Mutations in a minibinder against a NUDIX domain-containing protein

The target was a NUDIX domain-containing protein from Streptomycetaceae.

Target sequence: MAPSTRKDSDTCAPTYSPSPDFPKQGESTCKVTRRRVSGVALFLNESGKVLLVKPNDTCDDGWTLPGGGTYASETPHEAARRGVREQTGLTLSGIELLAVDSTPTNRKQDAVEGITFVFRGWTIPRTGESALQEAELDAYGFVPLARLSNYVRPCQERRIRAATAAAKTGRTAYLVWGQPAV

Starting binder sequence: QKKLDEPTEERARKINYMPDPKKGRELLIKLAKKVFTPEEYKEFMKAAKKRKGRSGFFLLYPFFFELVDRRQ

Predicted complex (target, then binder):
């Protein structure tokens, strides 16, 4: 009887290790800075309305793109796919990146810095909208761009608008607090 | 094309961020009574009766704006 043993030499080593050693210029002792990483997806319907959800665990942040924070060992795309599936039943199949948004600490809310990856979803046909409605999913909506300020905070609105523009141009947006970095 | 005035828009945004969806629902119904015609309000309340609980508010909030945006 021959035992089957997986050898450690089959493990692929990472090609680089990110260095968190440069959180601030001029700091004499480098601190490891933790950032929350999230993956979300932009789905539009045929009218150009944005699919938003109201997750149960959101602490008064309003509506958001479907997706969520990464679990351990999860890439941002894996988190987006999981969150989209859980919240909408849709499957995020593509990996096209529309935006990366670096969110600084919120001084008023002591919020942890974060990085959100926005992936492109497909255009949802009217039959897909009907399927969402028939499934009686809790908190989703197709929101016209003109109404974003009624659903999301200003930084999220800028993020969504930039991602929508990136979907048209094919150029991924690099954002800081929803604003293009310049 | 002015669908709601700015103080009313700000009021709707505050309702969106209410921590208690039951309170959010109550405030949205009060706002709807103030801003809708009787015919619009009847349609809004028909939808509100179908949608109760936490998910009822979150589905009703988009419907509120659908009715506002139908105005020509």
């Amino acid at each position: 009887m021959a035992p089957s043993t997986r050898k450690d030499s089959d493990t692929c080593a990472p090609t680089y290790s990110p260095s968190p050693d440069f959180p601030k210029q001029g700091e004499s002792t480098c601190k490891v800075t933790r950032r929350r990483v999230s993956g979300v997806a932009l789905f539009l319907n045929e009218s150009g309305k944005v699919l938003l959800v109201k997750p149960n665990d959101t602490c008064d942040d309003g509506w958001t793109l479907p997706g969520g924070g990464t679990y351990a060992s999860e890439t941002p795309h894996e988190a987006a796919r999981r969150g989209v599936r859980e919240q909408t039943g849709l499957t995020l199949s593509g990996i096209e990146l529309l935006a990366v948004d670096s969110t600084p600490t919120n001084r008023k809310q002591d919020a942890v810095e974060g990085i959100t990856f926005v992936f492109r979803g497909w255009t949802i046909p009217r039959t897909g909208e009907s399927a969402l409605q028939e499934a009686e999913l809790d908190a989703y909506g197709f929101v016209p761009l003109a109404r974003l300020s009624n659903y999301v905070r200003p930084c999220q609105e800028r993020r969504i608008r930039a991602a929508t523009a990136a979907a048209k141009t094919g150029r991924t947006a690099y954002l800081v607090w929803g604003q293009p970095a310049v | 094309q002015k669908k709601l005035d700015e103080p009313t828009e700000e009021r709707a945004r505050k309702i969106n961020y209410m921590p208690d969806p039951k309170k959010g629902r109550e405030l949205l119904i009060k706002l709807a009574k103030k801003v809708f015609t009787p015919e619009e309000y009847k349609e809004f309340m028909k939808a509100a009766k179908k949608r109760k609980g936490r998910s009822g508010f979150f589905l009703l909030y988009p419907f509120f704006f659908e009715l506002v945006d139908r105005r020509q």

All structures and binding effects described here were predicted by computation rather than measured.

The first candidate, L to I at position 59 with F to M at position 65, seemed in prediction to hurt binding greatly relative to the starting design, which served as the reference. Binder L59 had only grazed target L137, D138 and Y140, whereas F65 had rested against target R147, N150 and Y151. The candidate could not be placed reliably on the target. Loss of the aromatic ring was a plausible cause, but the mutations were not separated.

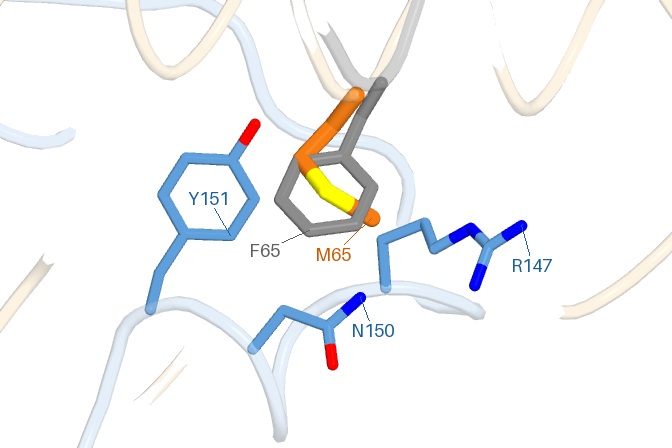
F to M at position 65 near target R147, N150 and Y151, with the old side chain gray, the new one orange and target residues blue. Dashes in these pictures mark polar contacts in a single prediction; the text goes by what most predictions agree on, which may be fewer bonds.

Y to I at position 17 with L to K at position 59 was evaluated next, and the prediction was unfavorable. Binder Y17 had lain against target D60, D61, G62 and R153 and hydrogen-bonded to the backbone of V152 and R153. Isoleucine, shorter and without a hydroxyl, merely brushed D60 and G62. Binder K59 scarcely reached target D138, and binder F65 lost its packing against target Y151. Either mutation could have contributed.

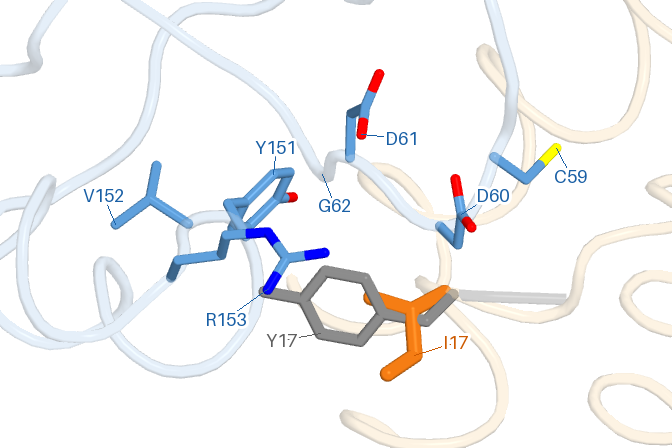
Y to I at position 17 near target D60, D61, G62, V152 and R153.

F to L at position 65 was unfavorable for predicted binding. The ring's contacts with target R147, N150 and Y151 gave way to an uncertain binding arrangement. Since leucine is also nonpolar, this surface appeared to need the size or flat face of a ring as well as hydrophobicity.

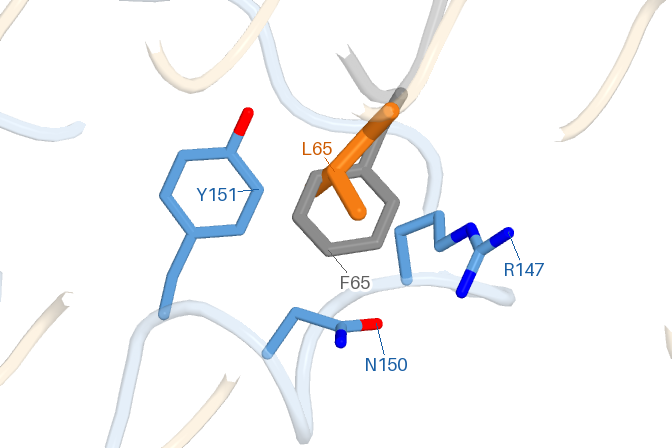
F to L at position 65 beside target R147, N150 and Y151.

R to K at position 54 seemed not to matter for predicted binding. The arginine had made no stable target contact, and the similarly charged lysine only skimmed target N56. The starting design remained the reference.

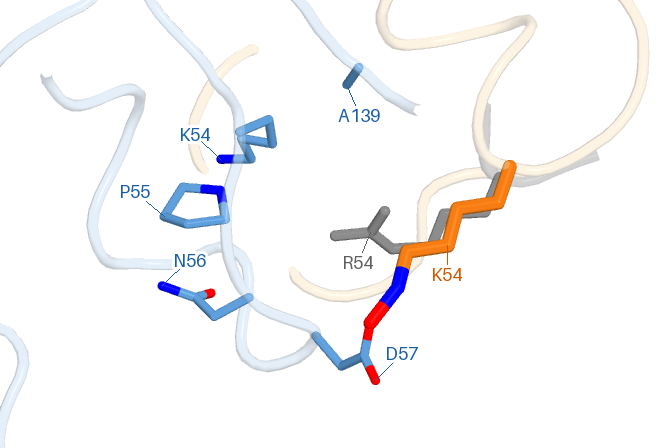
R to K at binder position 54 near target K54, P55 and N56.

For P to R at position 62 with D to E at position 69, the computed verdict was strongly unfavorable. Binder P62 had sat against target W63 and Y151, and D69 had formed a salt bridge with target R147. No dependable complex emerged to show whether a charge among the aromatic rings or a longer acid mattered more.

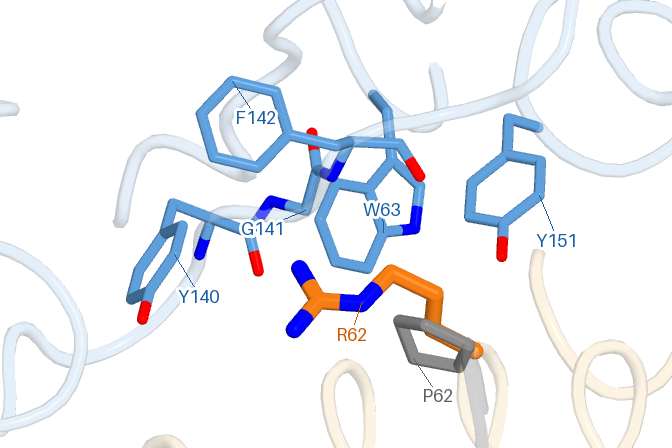
P to R at position 62, overlaid on the reference pose, near target W63, F142 and Y151.

R to E at position 13 was highly unfavorable for modelled binding. Binder R13 had leaned on target S149 and N150, and the candidate had no reliable placement. Repulsion from nearby acidic target residues such as D61 was a possible explanation.

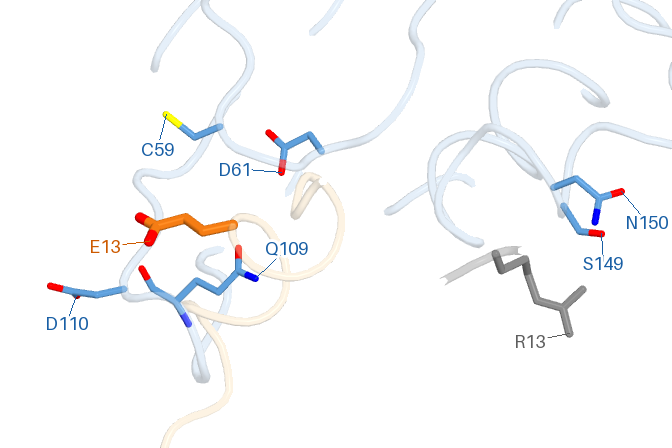
R to E at position 13, overlaid on the reference pose, near target D61, D110, S149 and N150.

P to Y at position 62 seemed to help predicted binding greatly, and this candidate became the reference. Where proline had touched target W63 and Y151, tyrosine packed against G141, F142 and Y151 and hydrogen-bonded to the F142 backbone. The gain probably came from a larger ring carrying a polar group to the target's strand. Elsewhere, binder L59 replaced F58 against target A139, and binder R54 gained a hydrogen bond to the backbone of target P55 while approaching the like-charged target K54.

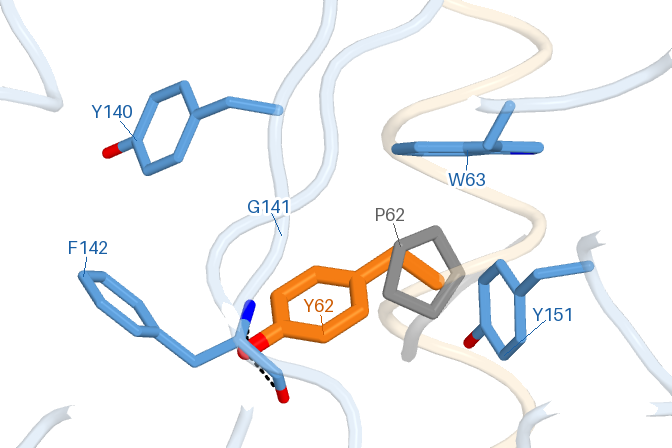
P to Y at position 62 among target W63, G141, F142 and Y151.

E to D at position 9 with F to H at position 58 was assessed, and the prediction was strongly unfavorable. Binder E9 had made a salt bridge to target R147 and a hydrogen bond to N150, while binder F58 had packed against target K54 and W63. The shorter aspartate might have failed to reach its partners, but without a trustworthy complex neither mutation could be singled out.

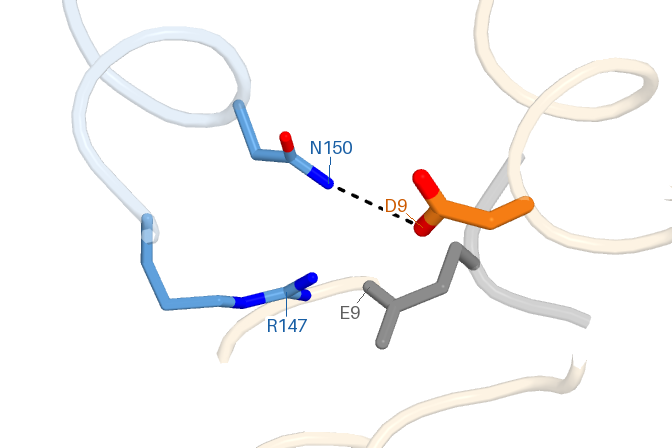
E to D at position 9 beside target R147 and N150.

E to Q at position 9 with Y to H at position 62 was favorable for predicted binding, and both mutations were carried into the reference. Binder Q9 gave up the salt bridge but hydrogen-bonded to target R147 and N150, suggesting that the charge was dispensable. Binder H62 lost the contacts with target F142, kept G141 and Y151, regained W63 and added a hydrogen bond to Y151. A compact polar ring plausibly suited this aromatic site, although the gain belonged to the pair.

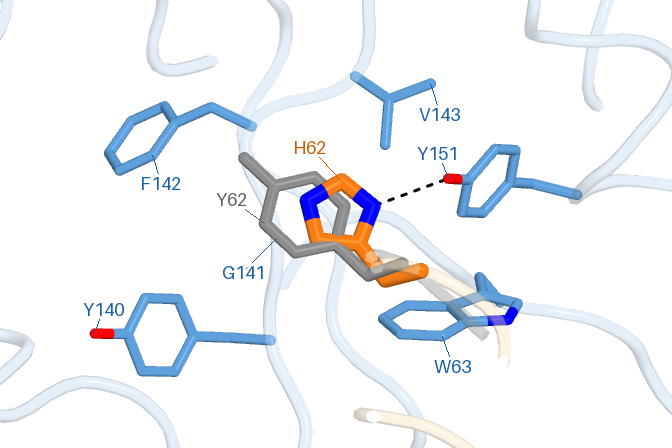
Y to H at position 62 among target W63, G141, F142 and Y151.

Q to L at position 1 with K to A at position 2 seemed to make no difference to computed binding and was not kept. These binder loop positions had no lasting target contact before or after.

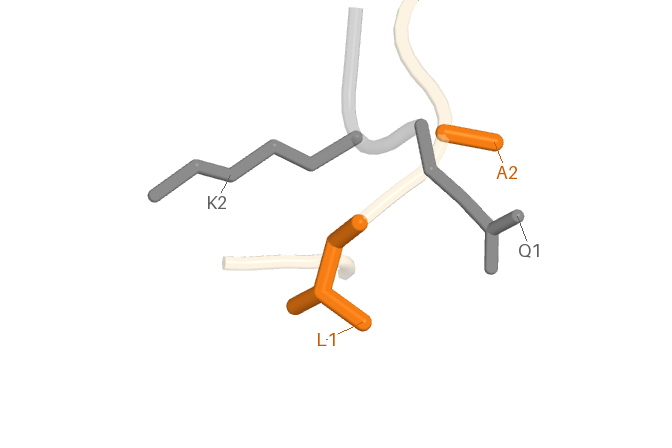
Q to L at position 1 and K to A at position 2, with no target residue close enough to draw.

For N to K at position 16 with F to Y at position 65, the computed call was strongly unfavorable. Binder N16 had hydrogen-bonded to target W63 and the Y151 backbone, and F65 had covered target R147, N150 and Y151. The new contacts could not be established. Lysine is longer than asparagine and cannot accept a hydrogen bond when charged, which may have mattered, as may the hydroxyl added at position 65.

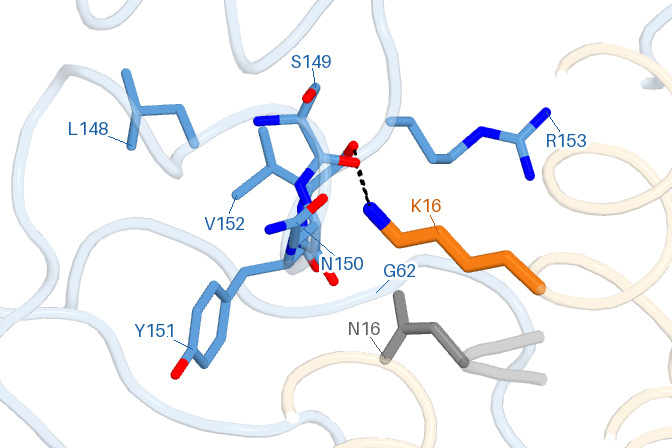
N to K at position 16 near target G62, N150, Y151 and V152.

R to F at position 54 with F to Y at position 65 was unfavorable for predicted binding. Binder F54 lay against target K54 and N56, removing the like-charge pairing but also arginine's hydrogen bonds to P55 and N56. Binder Y65 kept the ring's packing and added a hydrogen bond to target N150, while binder R13 lost one to target S149. The lost bonds may have outweighed the gains. That Y65 could be accommodated here hinted that K16 had contributed to the previous, larger decline.

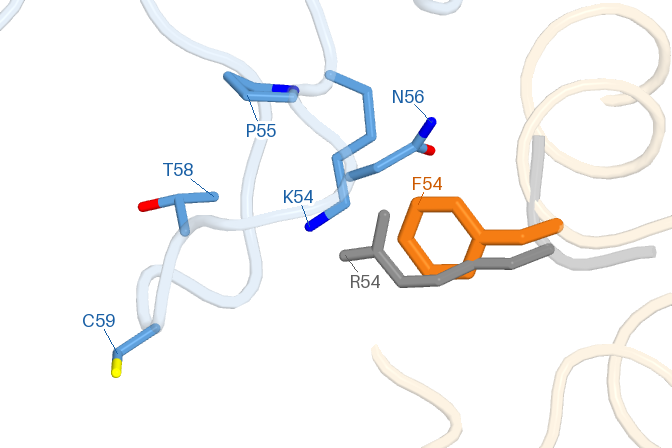
R to F at binder position 54 beside target K54, P55 and N56.

F to H at position 58, now alone, seemed not to affect modelled binding and was not adopted. Histidine preserved the packing against target K54 and W63, although binder R54 lost both its hydrogen bonds and its proximity to target K54. This cast suspicion on D9 in the earlier pairing with H58, though the reference had since changed.

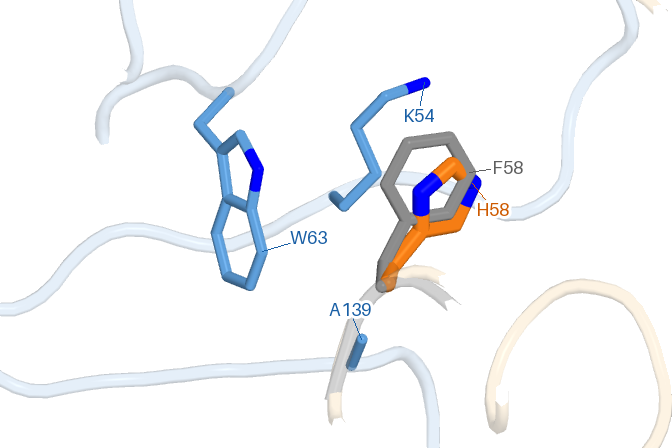
F to H at position 58, with the old binder overlaid on the new pose, near target K54, W63 and A139.

N to I at position 16 with H to N at position 62 was evaluated, and the prediction was markedly unfavorable, with no credible docked arrangement. Both original binder residues had engaged target W63 and Y151. An isoleucine side chain cannot hydrogen-bond and asparagine lacks a ring, so the pair may have undermined the same patch twice.

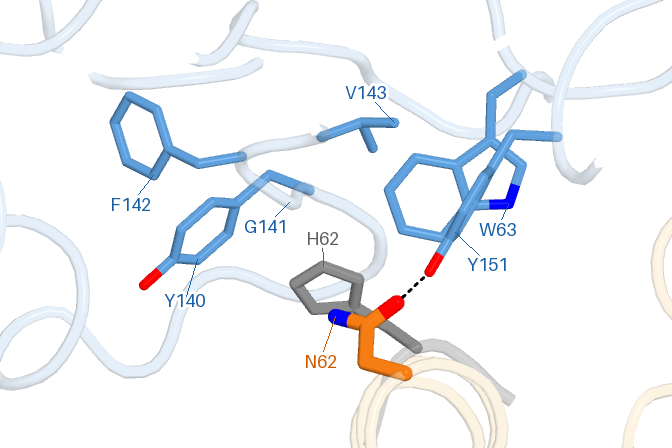
H to N at position 62 among target W63, G141 and Y151.

L to A at position 59 with D to P at position 69 was very unfavorable for computed binding, and the binder's placement became uncertain. Alanine shortened the side chain that had met target A139, while proline removed the acid paired with target R147 and could have distorted the binder's fourth helix. Their separate effects were unresolved.

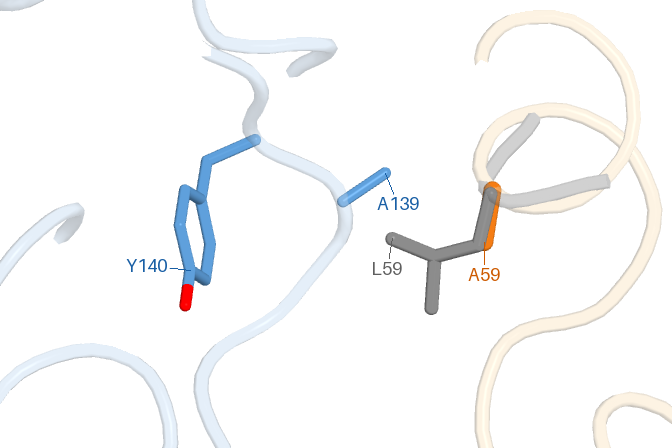
L to A at position 59, overlaid on the reference pose, near target A139 and Y140.

L to D at position 59 seemed to hurt predicted binding. Both side chains packed against target A139, so the contacts did not explain the decline. Placing a charge against a nonpolar neighbor may have carried a cost.

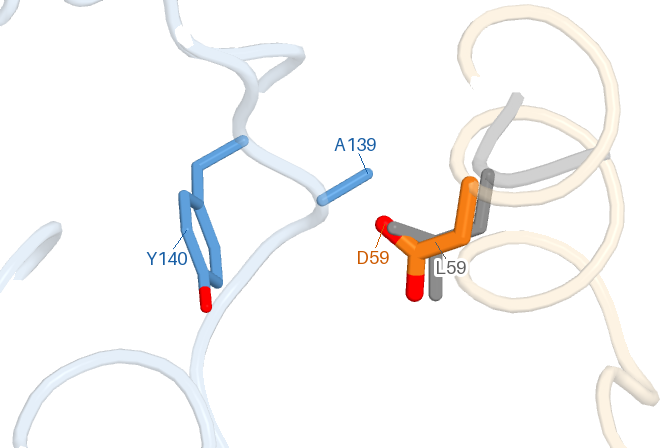
L to D at position 59 beside target A139 and Y140.

For F to L at position 58, the computed verdict was unfavorable. Leucine still met target K54 and W63 and also reached A139. However, binder R13 lost its packing against target N150, R54 its bond to target P55, and H62 its packing against target W63. Since histidine had been tolerated, a flat ring here may have helped seat the wider interface.

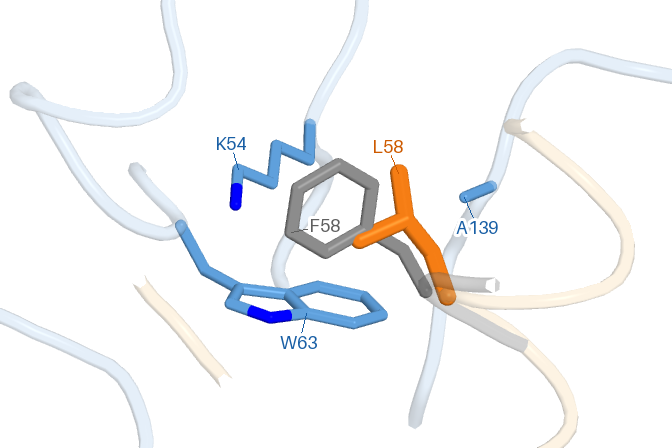
F to L at position 58 beside target K54, W63 and A139.

The best design overall carried E to Q at position 9 and P to H at position 62, the latter reached by way of tyrosine. It was predicted to bind far better than the starting design, with a confidently modelled interface.

Final binder sequence: QKKLDEPTQERARKINYMPDPKKGRELLIKLAKKVFTPEEYKEFMKAAKKRKGRSGFFLLYHFFFELVDRRQ

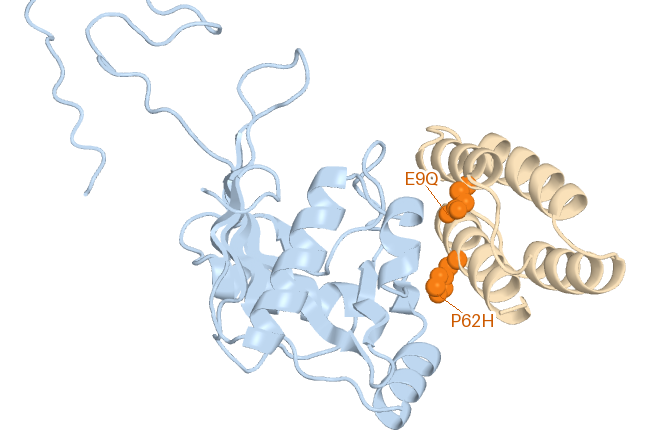
The final complex, with the target pale blue, the binder pale orange and the mutated side chains Q9 and H62 as orange spheres.

Overall, the predictions favored a binder whose first and fourth helices engaged target W63, R147, N150 and Y151. The clearest gain came from a ring able to hydrogen-bond at binder position 62, either tyrosine or, together with Q9, histidine. The predictions also favored phenylalanine at 65, a flat ring at 58 and leucine at 59. Binder R13, N16, Y17, R54, Y61 and D69 supplied the remaining polar contacts, although Y61 was never varied and N16, Y17 and D69 were changed only in pairs. The single changes to avoid were leucine in place of the rings at 58 or 65 and an acid at 13 or 59. With less certainty, the predictions also argued against a shorter side chain at 9, arginine or asparagine at 62, proline at 69, and loss of the hydrogen-bonding groups at 16, 17 and 54.